# An antibody against a loop and helix of a DUF1878 protein

The surface this antibody covers is a short loop and the edge of the helix that follows it, on a DUF1878 domain-containing protein from Bacillaceae. The patch offers exposed backbone, hydrophobic side chains and histidines.

Target sequence: MDSRQILDRIQLLEYHMRLLAEAVDKTEYELNKLLVKSNITEREAAEFFALCERMNKVMEEQKAEGFLHFHPLFQEFVSLLPSKLDSREVVTACLRQKVFVPLMTEFNKYL

Starting antibody Fv: VH: QVQLQQSGAELVRPGTSVKISCKASGYGVEVEEIGWVKQRPGHGLEWIGDIDLGDGETNYNEKFKGKATLTADTSSSTAYMQLSSLTSEDSAVYFCATFDGVLIYWGQGTTLTVSS VL: DIQMTQSSSSFSVSLGDRTTITCKASEDVYGYVAWFQQKPGNAPRLLISGASTLQTGVPSRFSGSGSGKDYTLSITSLQTEDVATYYCQQDLKLPLTFGGGTKLEIK

A model of the two together, with the target as the first chain:
């Protein structure tokens, strides 16, 4: 593939990315938009999802033990959250995109 | 403002049962949960349990399981606590209170005396 | 169960004085402490929630503070109407538990 062909493909991809960005902006995929805006890699995203799964499991165990509040769990979540991600933005985005809803509903109380 | 009105004082014999009511009222206020508290001289305040007035879900202090039964009538915004197999240890003042993670507005109390 | 301990069962206090009532939890309660005032023949009255949040209609001479296991209720200018028994209570987790109470008396 010669340099012109490579450049033409890059320009085509740039155009298609602009079109996709416009379409995505109109959706309610707010967590996906936040991950893109924050330059989150696929590995970093996997770590974030694993954190949320673990926190939700701990939260459900604590609910079964009679806990009424989860501020300490939220503090732990904030301390483990990748530095590229802001806790307030993450909680809001997850709720709008309807992912990790039980967990983020509780965490929203502590913002 | 929420008001909680409890049923009147009870004088009963050991081995019987009693049912105490707690009616919630107040302009523009919807009471979701009612907590129950026992107070005896020398024993302070003890949380008995709580009940959701909407769906009837309950939480009990383990010390009161089998002794207290919490029920609710959603249509009248009234919670009930039944105490069974009464002994002198059940003689106390019983309070209901609105519960939203905290016991906020309290009823006037119902004195129960268990006497042979 | 989380135990709440009020080490003093009573204080004798002069009118106008500052008074501090302490409460110790058996484990960290993260500020989920409420304070109640109770006068003889009456129901408890919520004064403070969340360790430090003053309830509506409660005089500003009342304040709460603390963290971890150690919590305090302060009255900065004791008045005759403040003579009562004061209870701390944790609401972090069930079962809800109360301190044994601290009775304020006038010297």

The loop runs through G66, F67, L68 and H69, with E65 in the helix before it and H71, P72 and Q75 in the helix after. Target residues carry no prefix, while H: and L: mark the antibody's heavy and light chains, each numbered sequentially. All structures here are modelled, and the effects on binding are estimates that no experiment has tested. Each variant is made from the best design so far, the incumbent, and compared with it.

## CDR-L1 and its neighbour L:91

L:Y30 rests against P72. What happens when L:Y30Q replaces its ring with a flexible amide?

Predicted affinity hardly moves, and the starting design stays. The glutamine finds no lasting partner, while L:K93 picks up a contact with G66. In this setting, the tyrosine's contact with P72 seems easy to give up.

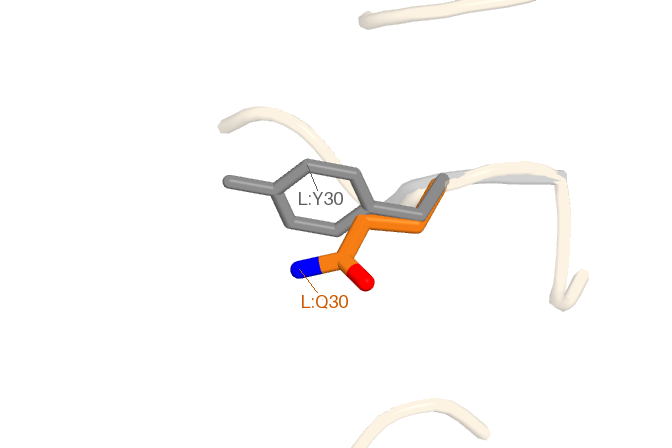
The site of L:Y30Q, with the old side chain gray and the new one orange; target residues, blue in other close-ups, are too distant to be drawn. The close-ups each come from a single predicted structure, whose polar contacts are dashed; some don't hold up in repeat predictions, and the text doesn't count them.

L:Y32 lies against H69. How does the much smaller, negatively charged side chain of L:Y32D fare?

Computed binding goes up, and this variant becomes the incumbent. The aspartate still touches H69 and adds a hydrogen bond to H71. Nearby, L:Y30 now meets H71 and L:D91 settles against H69. Histidine can donate a hydrogen bond to a carboxylate, so a better polar match is the likely reason.

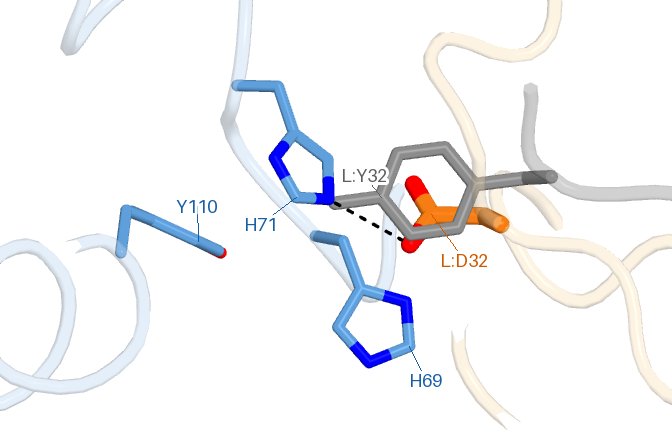
L:Y32D with target residues H69, H71 and Y110.

L:Y30 now touches H71 and P72, while L:D91 leans on H69 and bonds to it through the antibody backbone. What comes of L:Y30W + L:D91N, which enlarges a ring and removes a charge?

Predicted affinity rises, and both mutations are carried forward. The tryptophan covers H71 and P72 and extends to Q75. The asparagine keeps the backbone hydrogen bond but no longer packs against H69. Broader coverage of the helix could help, as could removing a negative charge near L:D32, but the two effects cannot be separated.

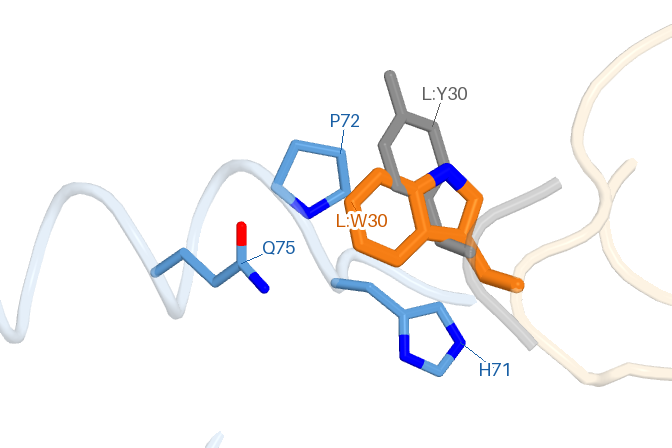
L:Y30W with target residues H71, P72 and Q75.

In this incumbent, L:D32 touches and hydrogen-bonds to both H69 and H71, and L:N91 has its backbone bond to H69. What would you expect from L:D32T + L:N91F?

The modelled interaction gets much weaker, so the pair is dropped. Threonine touches H69 but bonds to neither histidine, the phenylalanine only grazes L68 and H69, and L:W30 loses H71. Dismantling the hydrogen bonds around the histidines probably explains the fall, though either mutation could bear most of the blame.

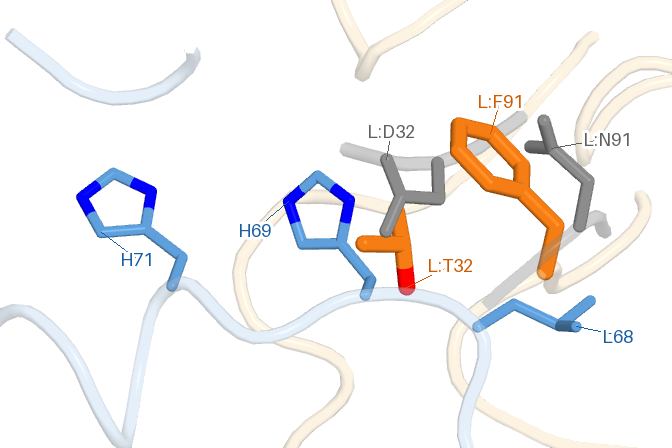
L:D32T + L:N91F with target residues L68, H69 and H71.

## CDR-L3 along the target loop

L:L94 sits against G66 and L68, and its backbone bonds to the backbone of G66. Does shortening the side chain with L:L94V matter?

Predicted affinity is lower, and leucine stays. Valine keeps the same partners and the same hydrogen bond, so the contacts alone do not explain the loss. A shorter side chain that branches nearer the backbone may fit less snugly against L68.

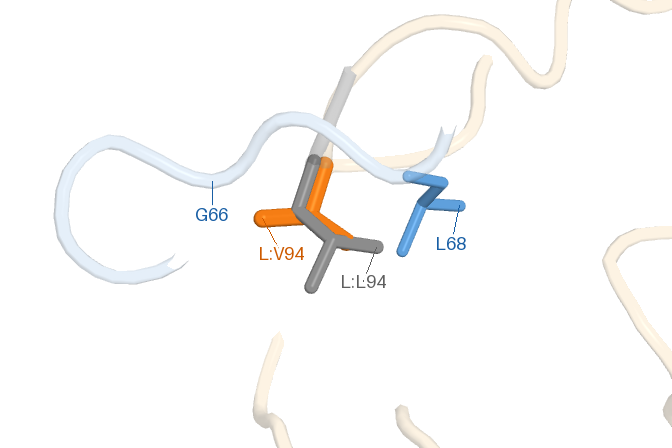
L:L94V with target residues G66 and L68.

And if L:L94G removes the side chain beside G66 and L68 altogether, leaving only the backbone?

This variant is far less likely to bind, by the model, and is set aside. No reliable placement on the target emerges, so its contacts cannot be described. Glycine removes hydrophobic surface and frees the backbone, and either change could unsettle the pairing with G66.

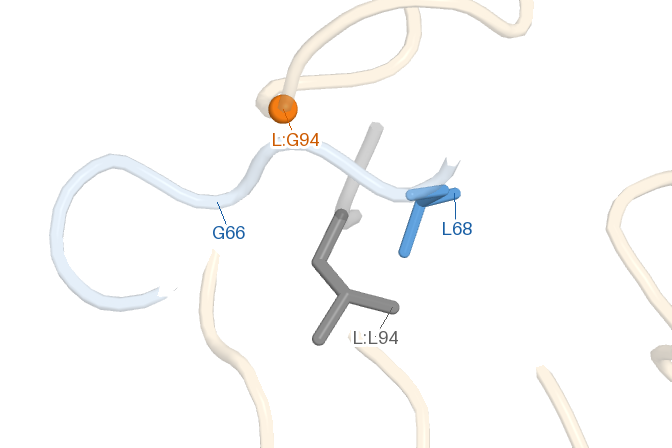
L:L94G with target residues G66 and L68.

L:W30 spans H71, P72 and Q75, while L:K93 lies along G66 and F67. How does tyrosine do at both positions, in L:W30Y + L:K93Y?

Computed binding goes down sharply, and the incumbent stands. L:Y30 retains H71 and P72 but misses Q75. L:Y93 touches E65, G66 and F67 and hydrogen-bonds to the backbone of E65, so added contacts do not guarantee a better prediction. The cost may lie in losing the tryptophan, in accommodating a ring at L:93, or in both.

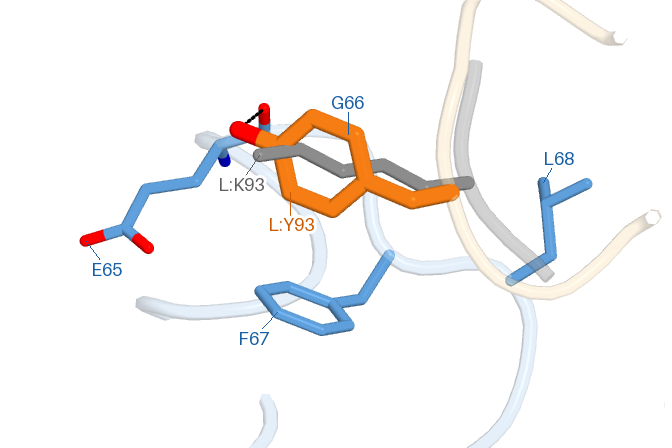
L:K93Y with target residues E65, G66, F67 and L68.

Take the same lysine, beside G66 and F67, on its own. What does reversing its charge with L:K93E do?

Predicted affinity falls, so lysine remains. The glutamate keeps F67 and loses G66. Repulsion from the target's nearby E65 is a plausible cause, although the lysine shows no salt bridge to it.

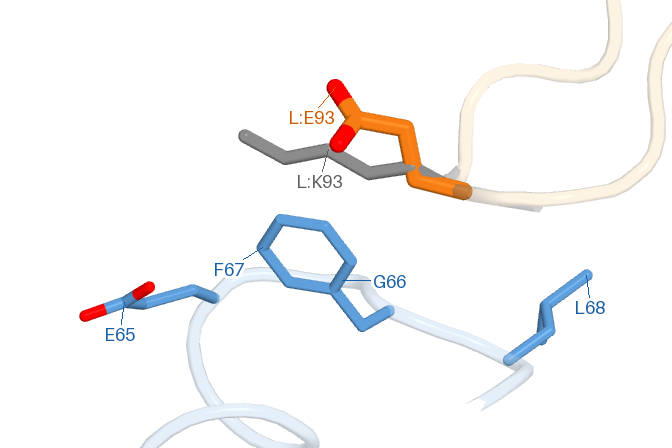
L:K93E with target residues E65, G66, F67 and L68.

L:N91 bonds to H69 through its own backbone. What follows when L:N91L puts a hydrophobic side chain of similar size there?

The modelled interaction gets weaker, and asparagine is kept. The backbone bond survives and L:L96 even gains a contact with L68, so the contacts offer no clear cause. A polar side chain may better support the antibody's loops next to H69.

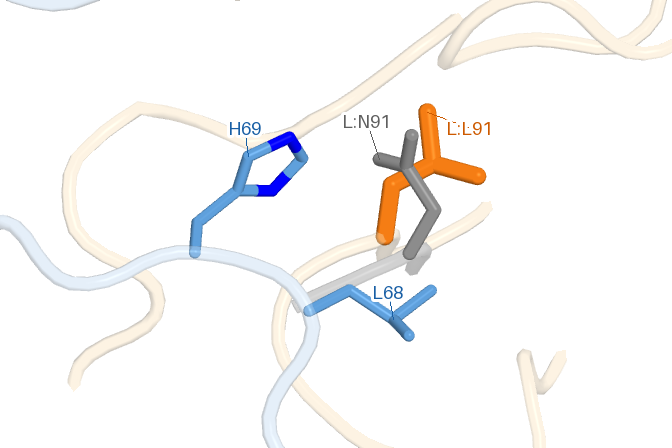
L:N91L with target residues L68 and H69.

## Around L68 and the histidines

H:F99, in CDR-H3, only brushes L68, whereas L:W30 lies across H71, P72 and Q75. Where does H:F99L + L:W30F leave the design?

Predicted affinity is much lower, and neither mutation is retained. H:L99 has no stable contact with the target, and L:F30 reaches only P72. Reduced coverage of the helix is the more obvious suspect, but the heavy-chain mutation may contribute too.

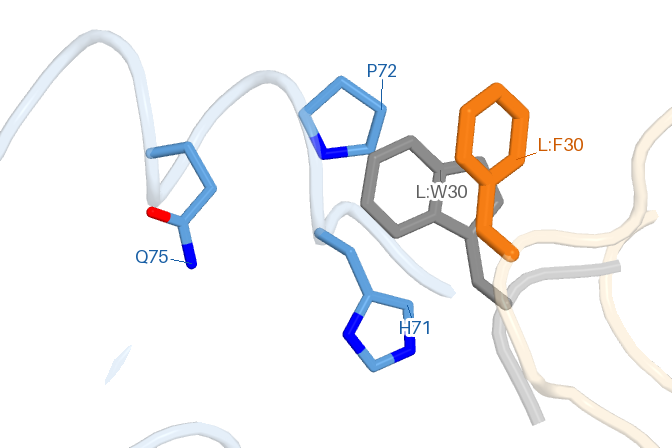
L:W30F with target residues H71, P72 and Q75.

L:D32 nestles against H69 and H71 and hydrogen-bonds to both. What is the effect of L:D32L, which keeps a similar branched shape but is nonpolar?

Computed binding goes down steeply, and the aspartate stays. The model cannot place this variant with any confidence. Leucine's side chain cannot accept hydrogen bonds, which suggests that aspartate suits this site through its polar chemistry more than its shape.

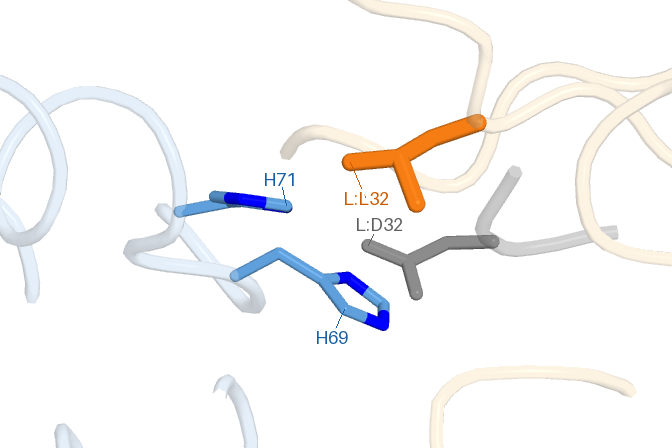
L:D32L with target residues H69 and H71.

L:L92 touches F67 and H69, and its backbone pairs with that of L68. What does an aromatic ring do here, in L:L92Y?

Predicted affinity is higher, making this variant the incumbent. Tyrosine preserves the backbone bond and the contacts with F67 and H69, and also reaches H71. A longer, flat side chain probably fits well among these target rings, bridging the loop and the helix.

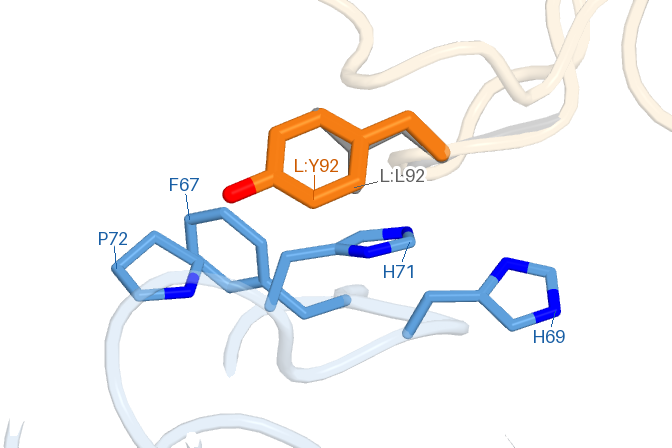
L:L92Y with target residues F67, H69, H71 and P72.

## The rim and the heavy chain

With L:Y92 beside it, L:K93 touches only F67. What happens when L:K93L takes away its charge?

Computed binding is essentially unchanged, and the incumbent keeps its lysine. Leucine contacts both F67 and G66, so neither a positive charge nor contact with G66 appears decisive. That fits the idea that glutamate's difficulty here is its negative charge.

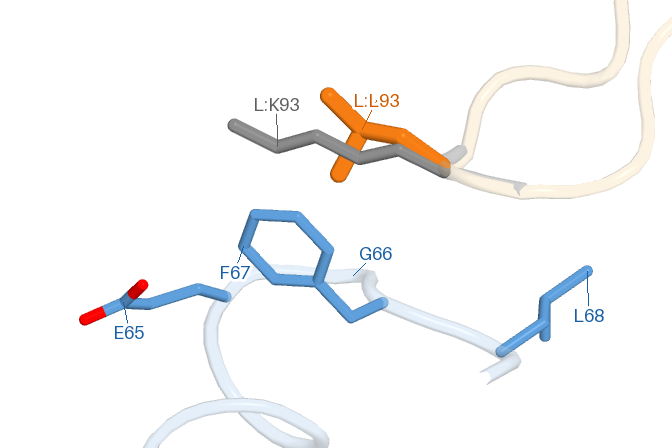
L:K93L with target residues E65, G66, F67 and L68.

H:E33, in CDR-H1, makes no persistent contact with the target. Does trading its carboxylate for a small hydroxyl, with H:E33S, make a difference?

The variant is about as likely to bind, by the model, and is not adopted. Serine does not engage the target either, which probably explains the indifference.

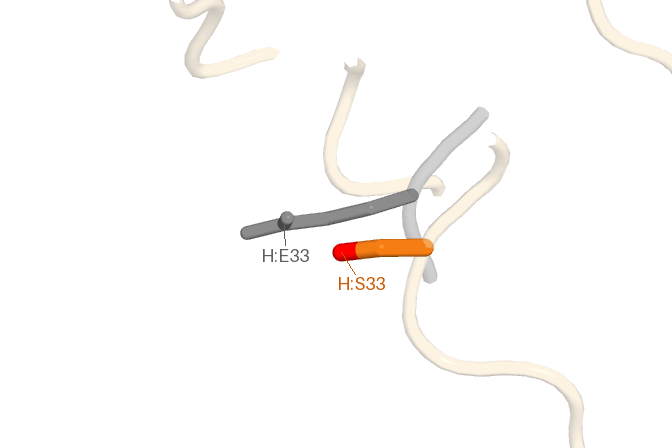
The site of H:E33S, with no target residue near enough to be drawn.

H:I104, in CDR-H3, also lacks a regular partner on the target. What about introducing a charge there with H:I104D?

Predicted affinity stays about level, and the incumbent holds. The aspartate forms no lasting contact, so its charge is presumably too far from the target to matter much.

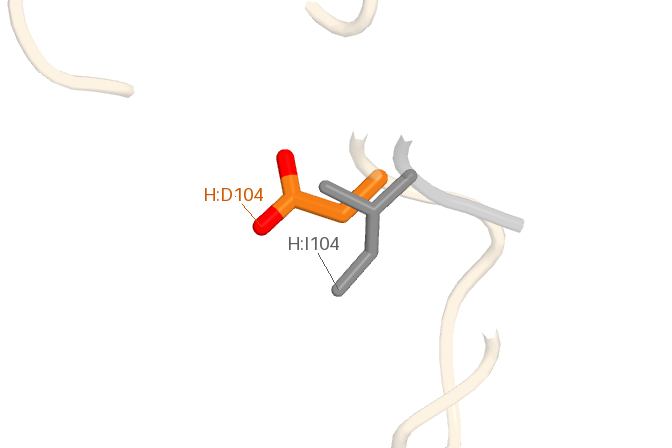
The site of H:I104D, with no target residue close enough to appear.

## The whole interface

The best design overall carries L:Y30W + L:Y32D + L:D91N + L:L92Y, with the heavy chain unchanged. Its predicted affinity is far higher than that of the starting design, though confidence in the modelled interface is only moderate.

Final sequence: VH: QVQLQQSGAELVRPGTSVKISCKASGYGVEVEEIGWVKQRPGHGLEWIGDIDLGDGETNYNEKFKGKATLTADTSSSTAYMQLSSLTSEDSAVYFCATFDGVLIYWGQGTTLTVSS VL: DIQMTQSSSSFSVSLGDRTTITCKASEDVWGDVAWFQQKPGNAPRLLISGASTLQTGVPSRFSGSGSGKDYTLSITSLQTEDVATYYCQQNYKLPLTFGGGTKLEIK

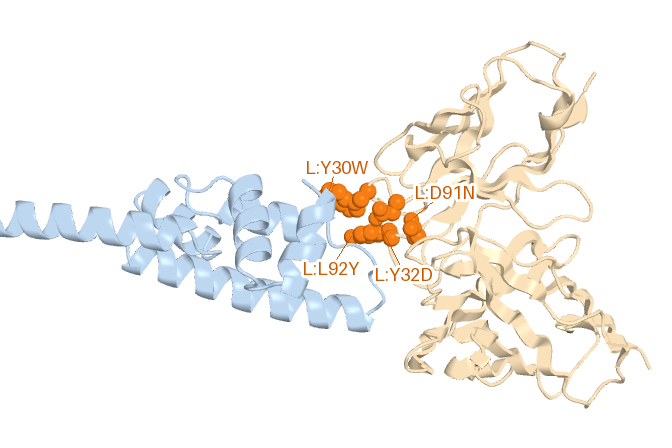
The final complex, with the target pale blue, the antibody pale orange and the side chains that differ from the start as orange spheres.

The predictions favor a binder whose light chain follows the target loop and covers the adjoining helix. The backbones of L:91, L:92 and L:94 hydrogen-bond to H69, L68 and G66 respectively, yet their side chains still matter. Asparagine is preferred to leucine at L:91, tyrosine at L:92 reaches across F67, H69 and H71, and L:94 does best with a full leucine against G66 and L68. In CDR-L1, the favored residues are a small hydrogen-bond acceptor, aspartate, at L:32 facing the histidines, and a broad tryptophan ring at L:30 over H71, P72 and Q75. The case for tryptophan rests entirely on paired mutations.

The same predictions argue against a nonpolar side chain at L:32 or L:91, a smaller one at L:94 and a negative charge at L:93. Leucine is tolerated at L:93, and the mutations tried at H:33 and H:104 make little difference to computed binding.